# Editing a minibinder against UPF0102 protein SAMN05216343_10914

The target was UPF0102 protein SAMN05216343_10914 from Oscillospiraceae, possibly a single domain of it: MSARDLGNRGEAETANYLRRRGYTLLASQWRCRFGELDLVAQDPAGTLCFVEVKLRSGTEYGLPREFVGVRKQERLRAAAACYLSTHQLDSPCRFDVAEVYTDEKHSVVRLEYLENAFE

The starting design was a 75-residue minibinder: MVETVKGNIESVKILVKYSDGKAKRFYAMILEELEEFLEEVKNGTNPKAEEDHRMFNLLFPRLYRKFLKEQARKQ

Predicted starting complex, target first:
């Protein structure tokens, strides 16, 4: 199973998680010069959510969470600004993190969703 | 394109100069990307130069509005 296949499964599982909670999925793997937005979703209240999907393996299960580093946060804020500018949006927005854990057979065994992981 | 990008670089330098903390780091990162983009345009090494240029042009009004709001809070 390639790393790309695993990443795609993590994003798909996160998208399903969000749909079950009433979010509308607007984009996936949206790219600009600053980087890539894994998922762009809108919650039922109209808030835009830029979701970073972190795939974690079974060997990482139970280990402390890693924060999104300051440089990565800056690039994600820039990518989000590009998304908003391209789509002419002024909606409230936030940055969320989905941690997706897989077992040795690459099945998703846990998803931990962190709203407002950083500003 | 080169002259427009140079103008954008000078504009973002002003945003860096008059910002501090988190905002300064953000604008400094934008400036770094613009400077790299300028070199790509000069050297003809970016097959997506038109797309990147358009993205920067769409981004800058939003950056300027953000900067003005930040300056107003300081007063």
């Amino acid at each position: 199973m390639s790393a790309r296949d695993l990443g795609n499964r993590g994003e798909a599982e996160t998208a399903n998680y969000l749909r079950r909670r009433g979010y509308t999925l607007l984009a996936s793997q949206w790219r600009c010069r600053f980087g890539e937005l894994d998922l762009v979703a809108q919650d039922p209240a109209g808030t835009l959510c830029f979701v970073e999907v972190k795939l974690r393996s079974g060997t990482e299960y139970g280990l402390p969470r890693e924060f999104v580093g300051v440089r990565k946060q800056e690039r994600l804020r820039a990518a989000a600004a590009c998304y908003l500018s391209t789509h002419q949006l002024d909606s409230p927005c936030r940055f969320d993190v989905a941690e997706v854990y897989t077992d040795e057979k690459h099945s998703v065994v846990r998803l931990e969703y962190l709203e407002n992981a950083f500003e | 394109m080169v002259e427009t990008v140079k103008g954008n670089i000078e504009s973002v330098k002003i945003l860096v100069k008059y910002s501090d903390g988190k905002a300064k780091r953000f604008y400094a990162m934008i400036l770094e990307e613009l400077e790299e983009f300028l070199e790509e345009v000069k050297n003809g090494t970016n097959p997506k130069a038109e797309e990147d240029h358009r993205m920067f042009n769409l981004l800058f009004p939003r950056l300027y509005r953000k900067f003005l709001k930040e300056q107003a809070r300081k007063q």

The site on the target combined charged and nonpolar surfaces. A loop presented R33 and F34, while a helical stretch ran from the charged R71, E74, R75 and R77 to the small A78, A81 and C82, then on to L84 and S85.

The binder met this site with its second and third helices. Its E33, E40 and D52 formed salt bridges with target R33, against which its F37 and F56 also packed. Binder F26, M29, I30, M55 and L59 supplied further nonpolar contacts.

All structures and outcomes here were computed, and none was measured. Each design was made from, and compared with, the best one so far, called the incumbent.

## Design 1: K22M + E40D

With K22M + E40D, the binder was predicted to grip the target far worse. In helix 2, binder K22 had hydrogen-bonded to the backbone of target E119 while lying near the like-charged R77, and binder E40 had paired with target R33. The variant could not be placed reliably on the target, so its contacts were unknown and neither edit could be singled out.

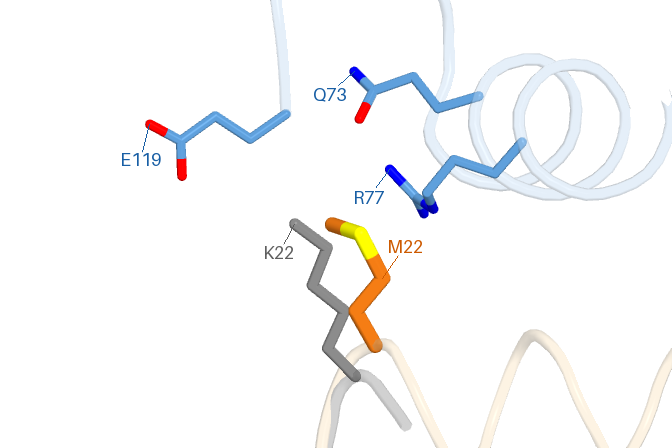
K22M overlaid on the incumbent's pose near target Q73, R77 and E119, with the old side chain gray, the new one orange and target residues blue. Each close-up shows one of several predicted models, with close polar atoms joined by dashes; the text counts only contacts that most of the models share.

## Design 2: E40Y

The E40Y variant's predicted affinity for the target decreased sharply. Tyrosine put a bulky, neutral ring where a carboxylate had paired with target R33. No dependable model of the complex emerged, but losing that salt bridge was a plausible cause.

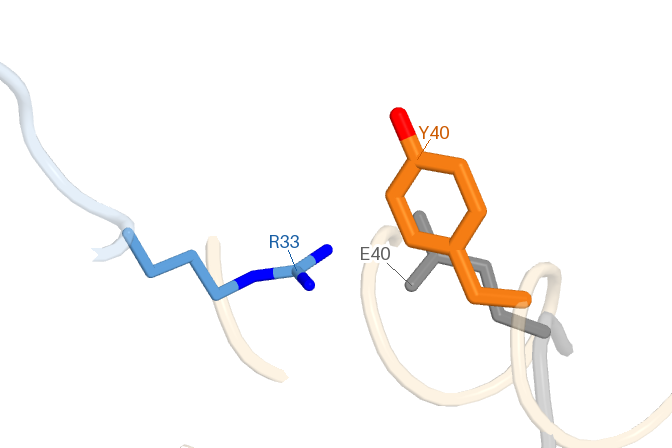
E40Y overlaid on the incumbent's pose beside target R33.

## Design 3: K22Y + L58R

For the K22Y + L58R variant, modelled binding deteriorated. Binder Y22 rested against target R77, removing the like-charge pairing but giving up the hydrogen bond to E119. In helix 3, the backbone of binder L58 had hydrogen-bonded to target S85, whereas R58 only grazed S85 and T86. Binder M55 gained contact with target R33, and binder R62 lost contact with target A81. Either edit could have caused the decline.

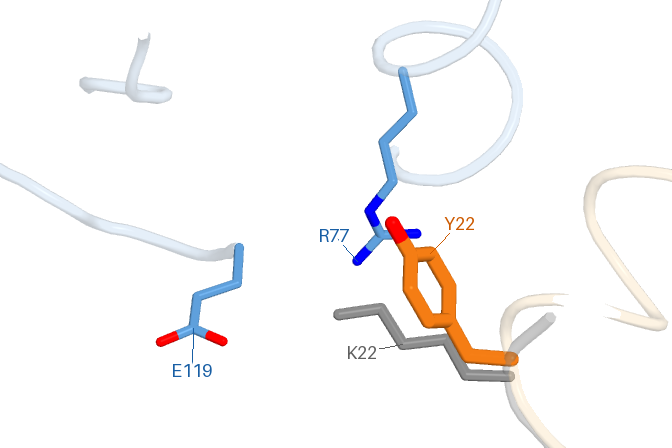
K22Y with target R77 and E119.

## Design 4: F26H + R62F

With F26H + R62F, the computed grip on the target weakened. Binder H26 kept the packing that F26 had made against target R77 and A78. Binder F62 lay against target A81, L84 and S85, but lacked the arginine's hydrogen bonds to S85 and the L89 backbone and its salt bridge to D90. Elsewhere, binder M55 reached target R33, and binder M29 left target E74. The lost polar bonds may have mattered, although neither edit was tested alone.

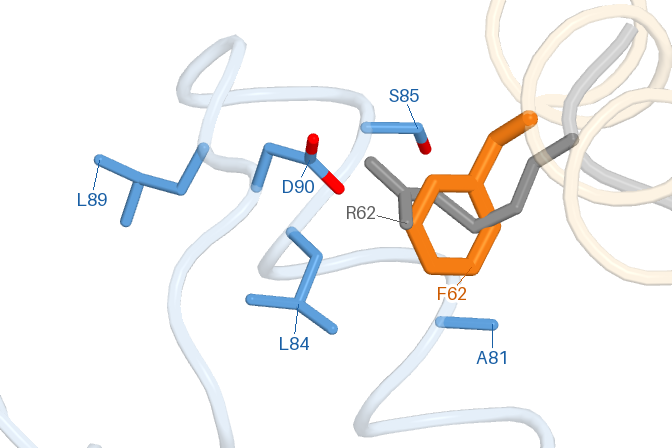
R62F with target A81, L84, S85, L89 and D90.

## Design 5: E40D

The E40D variant's predicted affinity decreased. Binder D40 still formed a salt bridge with target R33, so the contacts did not explain the loss. Aspartate is one methylene shorter than glutamate and may have met the arginine at a poorer angle. The steeper fall in design 1 suggested that K22M had added a cost there.

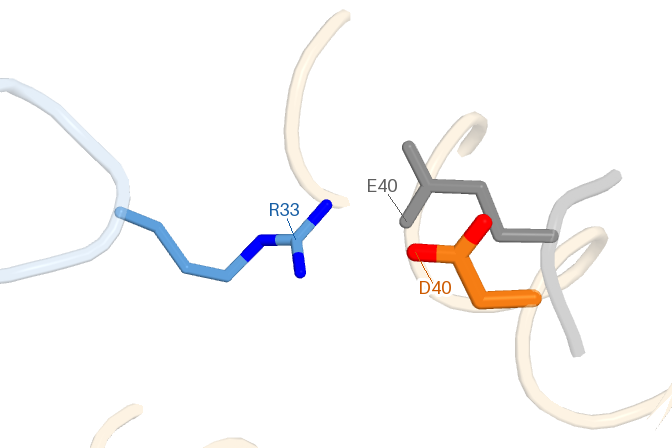
E40D beside target R33.

## Design 6: E40F

For the E40F variant, binding was predicted to deteriorate greatly. Phenylalanine could not form the salt bridge to target R33, and the binder's placement became uncertain. Together with the tyrosine and aspartate results, this suggested that binder position 40 needed both negative charge and glutamate's reach.

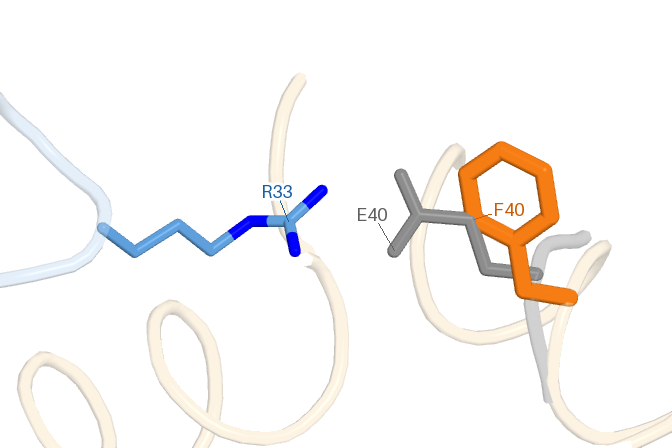
E40F overlaid on the incumbent's pose beside target R33.

## Design 7: K22I + D52Q

With K22I + D52Q, the binder was expected to hold the target far less well. Isoleucine lacked the amine with which binder K22 could hydrogen-bond to target E119, and glutamine neutralized binder D52, a helix 3 partner of target R33. Without a trustworthy bound structure, the two effects could not be separated.

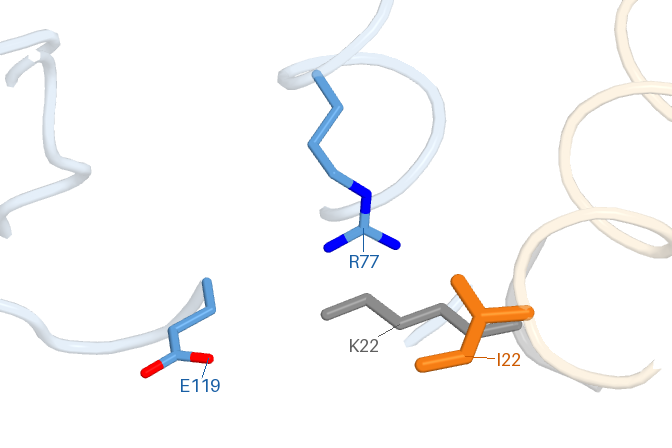
K22I overlaid on the incumbent's pose near target R77 and E119.

## Design 8: M29F + D52Q

The M29F + D52Q variant's computed affinity fell steeply. Binder M29 had packed against target F34, E74 and R75, but no reliable complex showed how phenylalanine would sit there. Because designs 7 and 8 shared D52Q, the missing charge beside target R33 was a reasonable, though unproven, explanation for both.

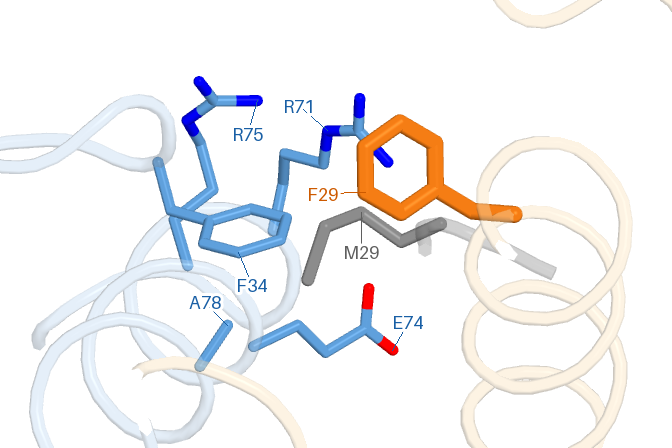
M29F overlaid on the incumbent's pose among target F34, R71, E74, R75 and A78.

## Design 9: D52K + L58R

For the D52K + L58R variant, predicted binding deteriorated severely, and no bound arrangement was well supported. Lysine reversed the charge that had attracted target R33, probably introducing repulsion. The edit to binder L58, whose backbone had bonded to target S85, could also have contributed. The starting design remained the incumbent.

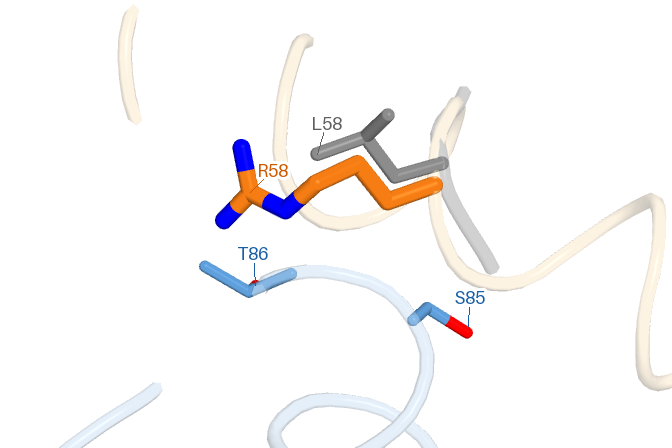
L58R overlaid on the incumbent's pose near target S85 and T86.

## Design 10: R62Y

With R62Y, the binder was predicted to grip the target better. Binder Y62 lay against target A81, L84 and S85, giving up the arginine's polar bonds to S85, L89 and D90. Binder K69 took over the salt bridge with target D90, while binder M29 lost contact with target R75.

The ring probably suited this largely nonpolar patch, with D90 still satisfied by another partner. The similar F62 in design 4 had lacked both the hydroxyl and that replacement bridge, and had come with a second edit. R62Y was carried forward.

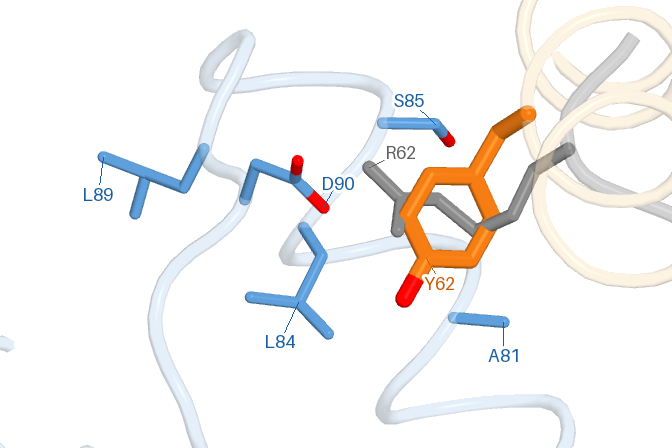
R62Y with target A81, L84, S85, L89 and D90.

## Design 11: K22I + M29F

The K22I + M29F variant's predicted affinity increased greatly. Binder I22 packed against target R77 and E119, shedding a like-charge pairing at the price of a hydrogen bond. Where binder M29 had touched target F34 and E74, F29 also reached R71, R75 and A78. Binder F26 gained target A81, and binder L59 lost target C82.

Reduced repulsion and broader packing could both have helped. Each edit had earlier fared badly alongside D52Q, which cast further suspicion on that partner, although those designs had also lacked Y62. Both edits joined R62Y in the new incumbent.

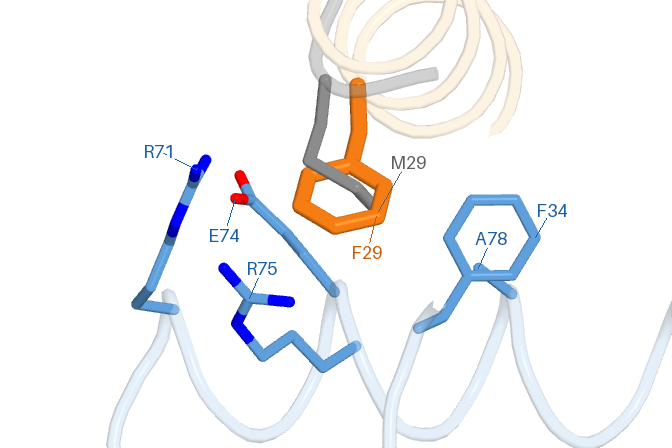
M29F among target F34, R71, E74, R75 and A78.

## Design 12: D52E

For the D52E variant, modelled binding persisted about unchanged. Like the aspartate, binder E52 both lay against target R33 and formed a salt bridge with it. This position apparently tolerated a longer side chain when the charge was preserved. The incumbent kept D52.

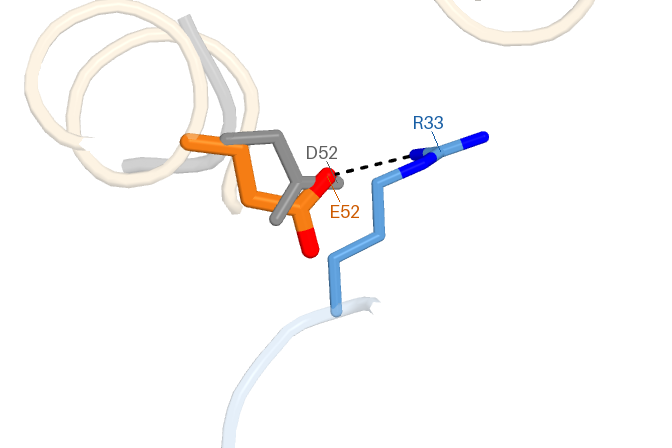
D52E beside target R33.

## Design 13: E33A + E40A

With E33A + E40A, the predicted grip became far worse. Binder E33 had bridged target R33 and R75 and rested on F34, while binder E40 had also paired with target R33. Alanines offered neither charge nor reach, which probably explained why no convincing complex was obtained. The share due to each edit was unknown.

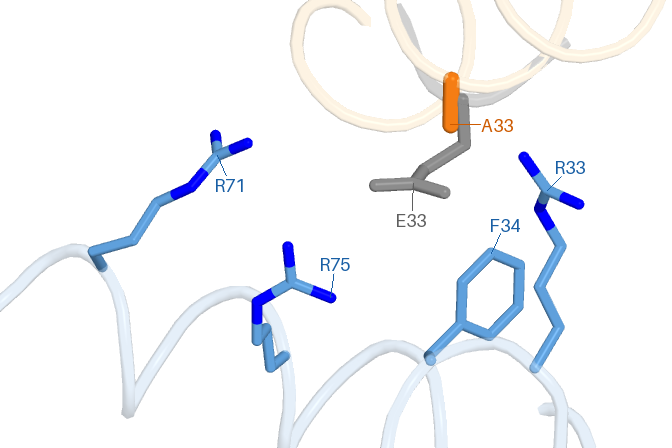
E33A overlaid on the incumbent's pose near target R33, F34, R71 and R75.

## Design 14: F26D + M55F

The F26D + M55F variant's computed affinity was roughly maintained. Binder D26 stayed against target R77 and added a salt bridge to it, but lost A78 and A81. Binder F55 kept target C82 and exchanged the methionine's contacts with C32, R33 and F34 for W30 and T86. The edits may each have been neutral or may have offset one another. Neither was retained.

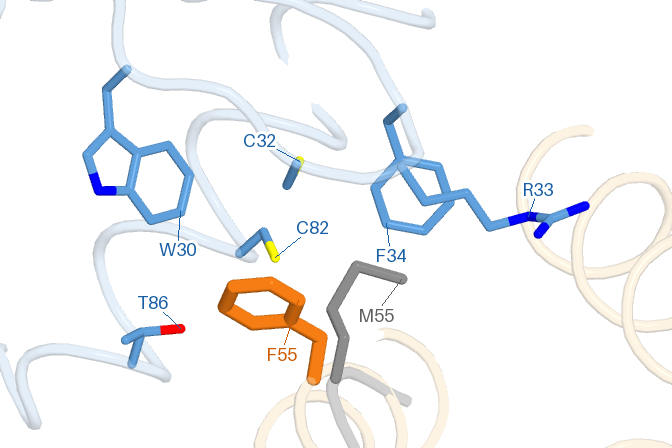
M55F with target W30, C32, R33, F34, C82 and T86.

## Design 15: F26Y + E32L

For the F26Y + E32L variant, binding was expected to deteriorate greatly. Binder Y26 still touched target R77 and A78, but no longer A81. Binder E32 had formed a salt bridge with target R71, whereas L32 found no lasting partner. The lost bridge seemed the likelier cause, although a poor fit for the tyrosine could not be excluded.

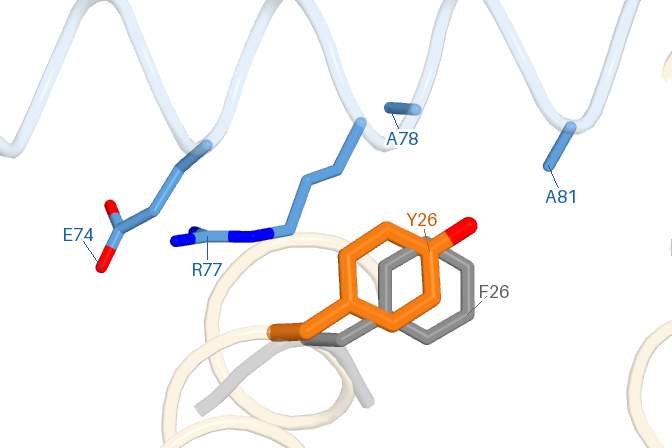
F26Y with target E74, R77, A78 and A81.

## Design 16: E33L + E36L

With E33L + E36L, the modelled grip weakened drastically, leaving the binder's position unresolved. Binder E36 had only brushed target R33, whereas binder E33 had paired with target R33 and R75 and touched F34. Leucine's nonpolar bulk probably could not replace those salt bridges, though removing the charge of E36 may also have hurt.

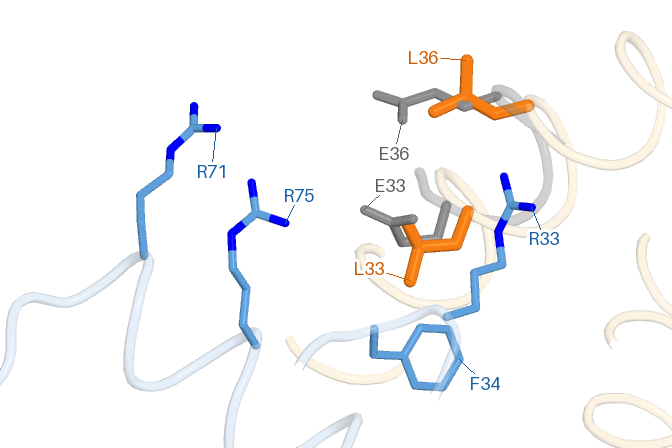
E33L + E36L with target R33, F34, R71 and R75.

## Design 17: L15F + F26H

The L15F + F26H variant's predicted affinity increased. Binder position 15, in helix 1, made no consistent contact with the target before or after. Binder H26 kept target R77 but lost A78 and A81, while binder L59 regained target C82.

These contacts did not readily explain the gain. F15 might have altered packing within the binder, or histidine might have suited the polar surroundings of R77, but F26H had also appeared in the less favorable design 4. Both edits entered the incumbent, with the credit undivided.

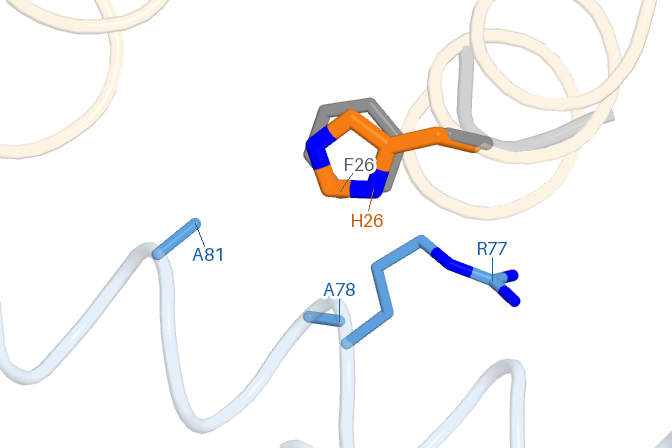
F26H with target R77, A78 and A81.

## Design 18: K48M + D52Q

For the K48M + D52Q variant, computed binding deteriorated. Binder position 48, in a loop, had no stable contact with the target as either residue. Binder Q52 still lay against target R33, but a hydrogen bond replaced the salt bridge, and binder I30 lost contact with target F34. This fitted a preference for an acid at position 52, although K48M could have acted indirectly. Neither edit was kept.

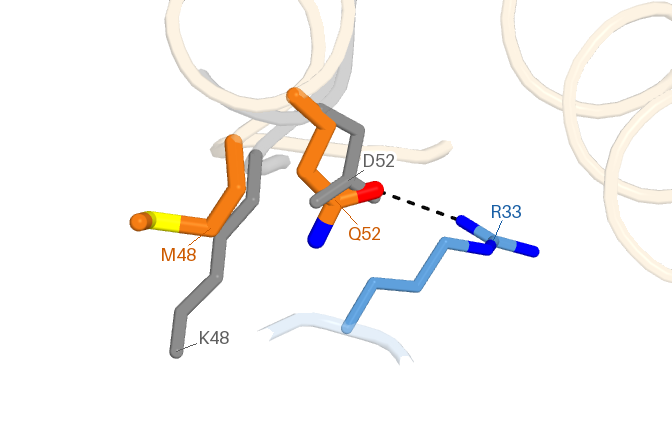
K48M + D52Q with target R33.

## The resulting binder

The best design overall was design 17, carrying L15F + K22I + F26H + M29F + R62Y: MVETVKGNIESVKIFVKYSDGIAKRHYAFILEELEEFLEEVKNGTNPKAEEDHRMFNLLFPYLYRKFLKEQARKQ

It was predicted to bind far better than the starting design, and its interface was modelled with confidence.

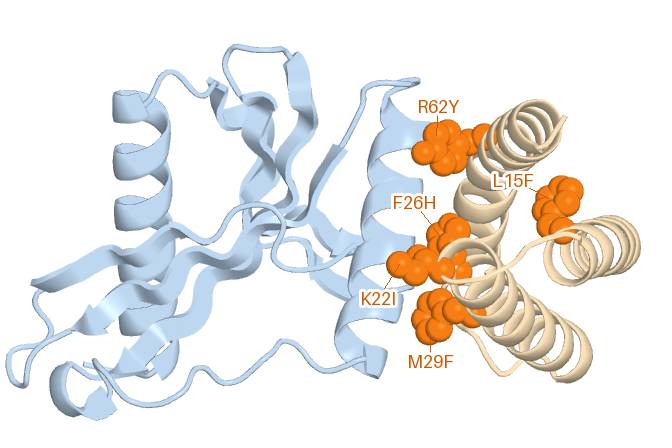
The whole final complex, with the target pale blue, the binder pale orange and side chains that differ from the start as orange spheres.

## What this target wants from a binder

The predictions favored acidic side chains facing the target's arginines. Target R33 was held by binder E33, E40 and D52, with F37, M55 and F56 packed around it. Binder E33 also paired with target R75, and binder E32 with target R71. Position 40 did best as glutamate, while position 52 accepted either acid. Every design that removed one of these charges fared worse, although only position 40 was tested that way in isolation.

Beside the charged region, the predictions favored nonpolar packing. Binder F29 spanned target F34 and the neighboring helix, and binder I22 lay against target R77, a combination supported as a pair. Binder I30 and L59 also covered target F34. Binder Y62 suited target A81, L84 and S85, with binder K69 pairing with target D90. Position 26 appeared more flexible, with histidine favored in the company of F15.

The predictions argued against shortening binder E40 or replacing it with a ring, neutralizing or reversing binder D52, and exchanging binder E32 or E33 for nonpolar residues. Added packing was favored only in designs that kept these salt bridges intact.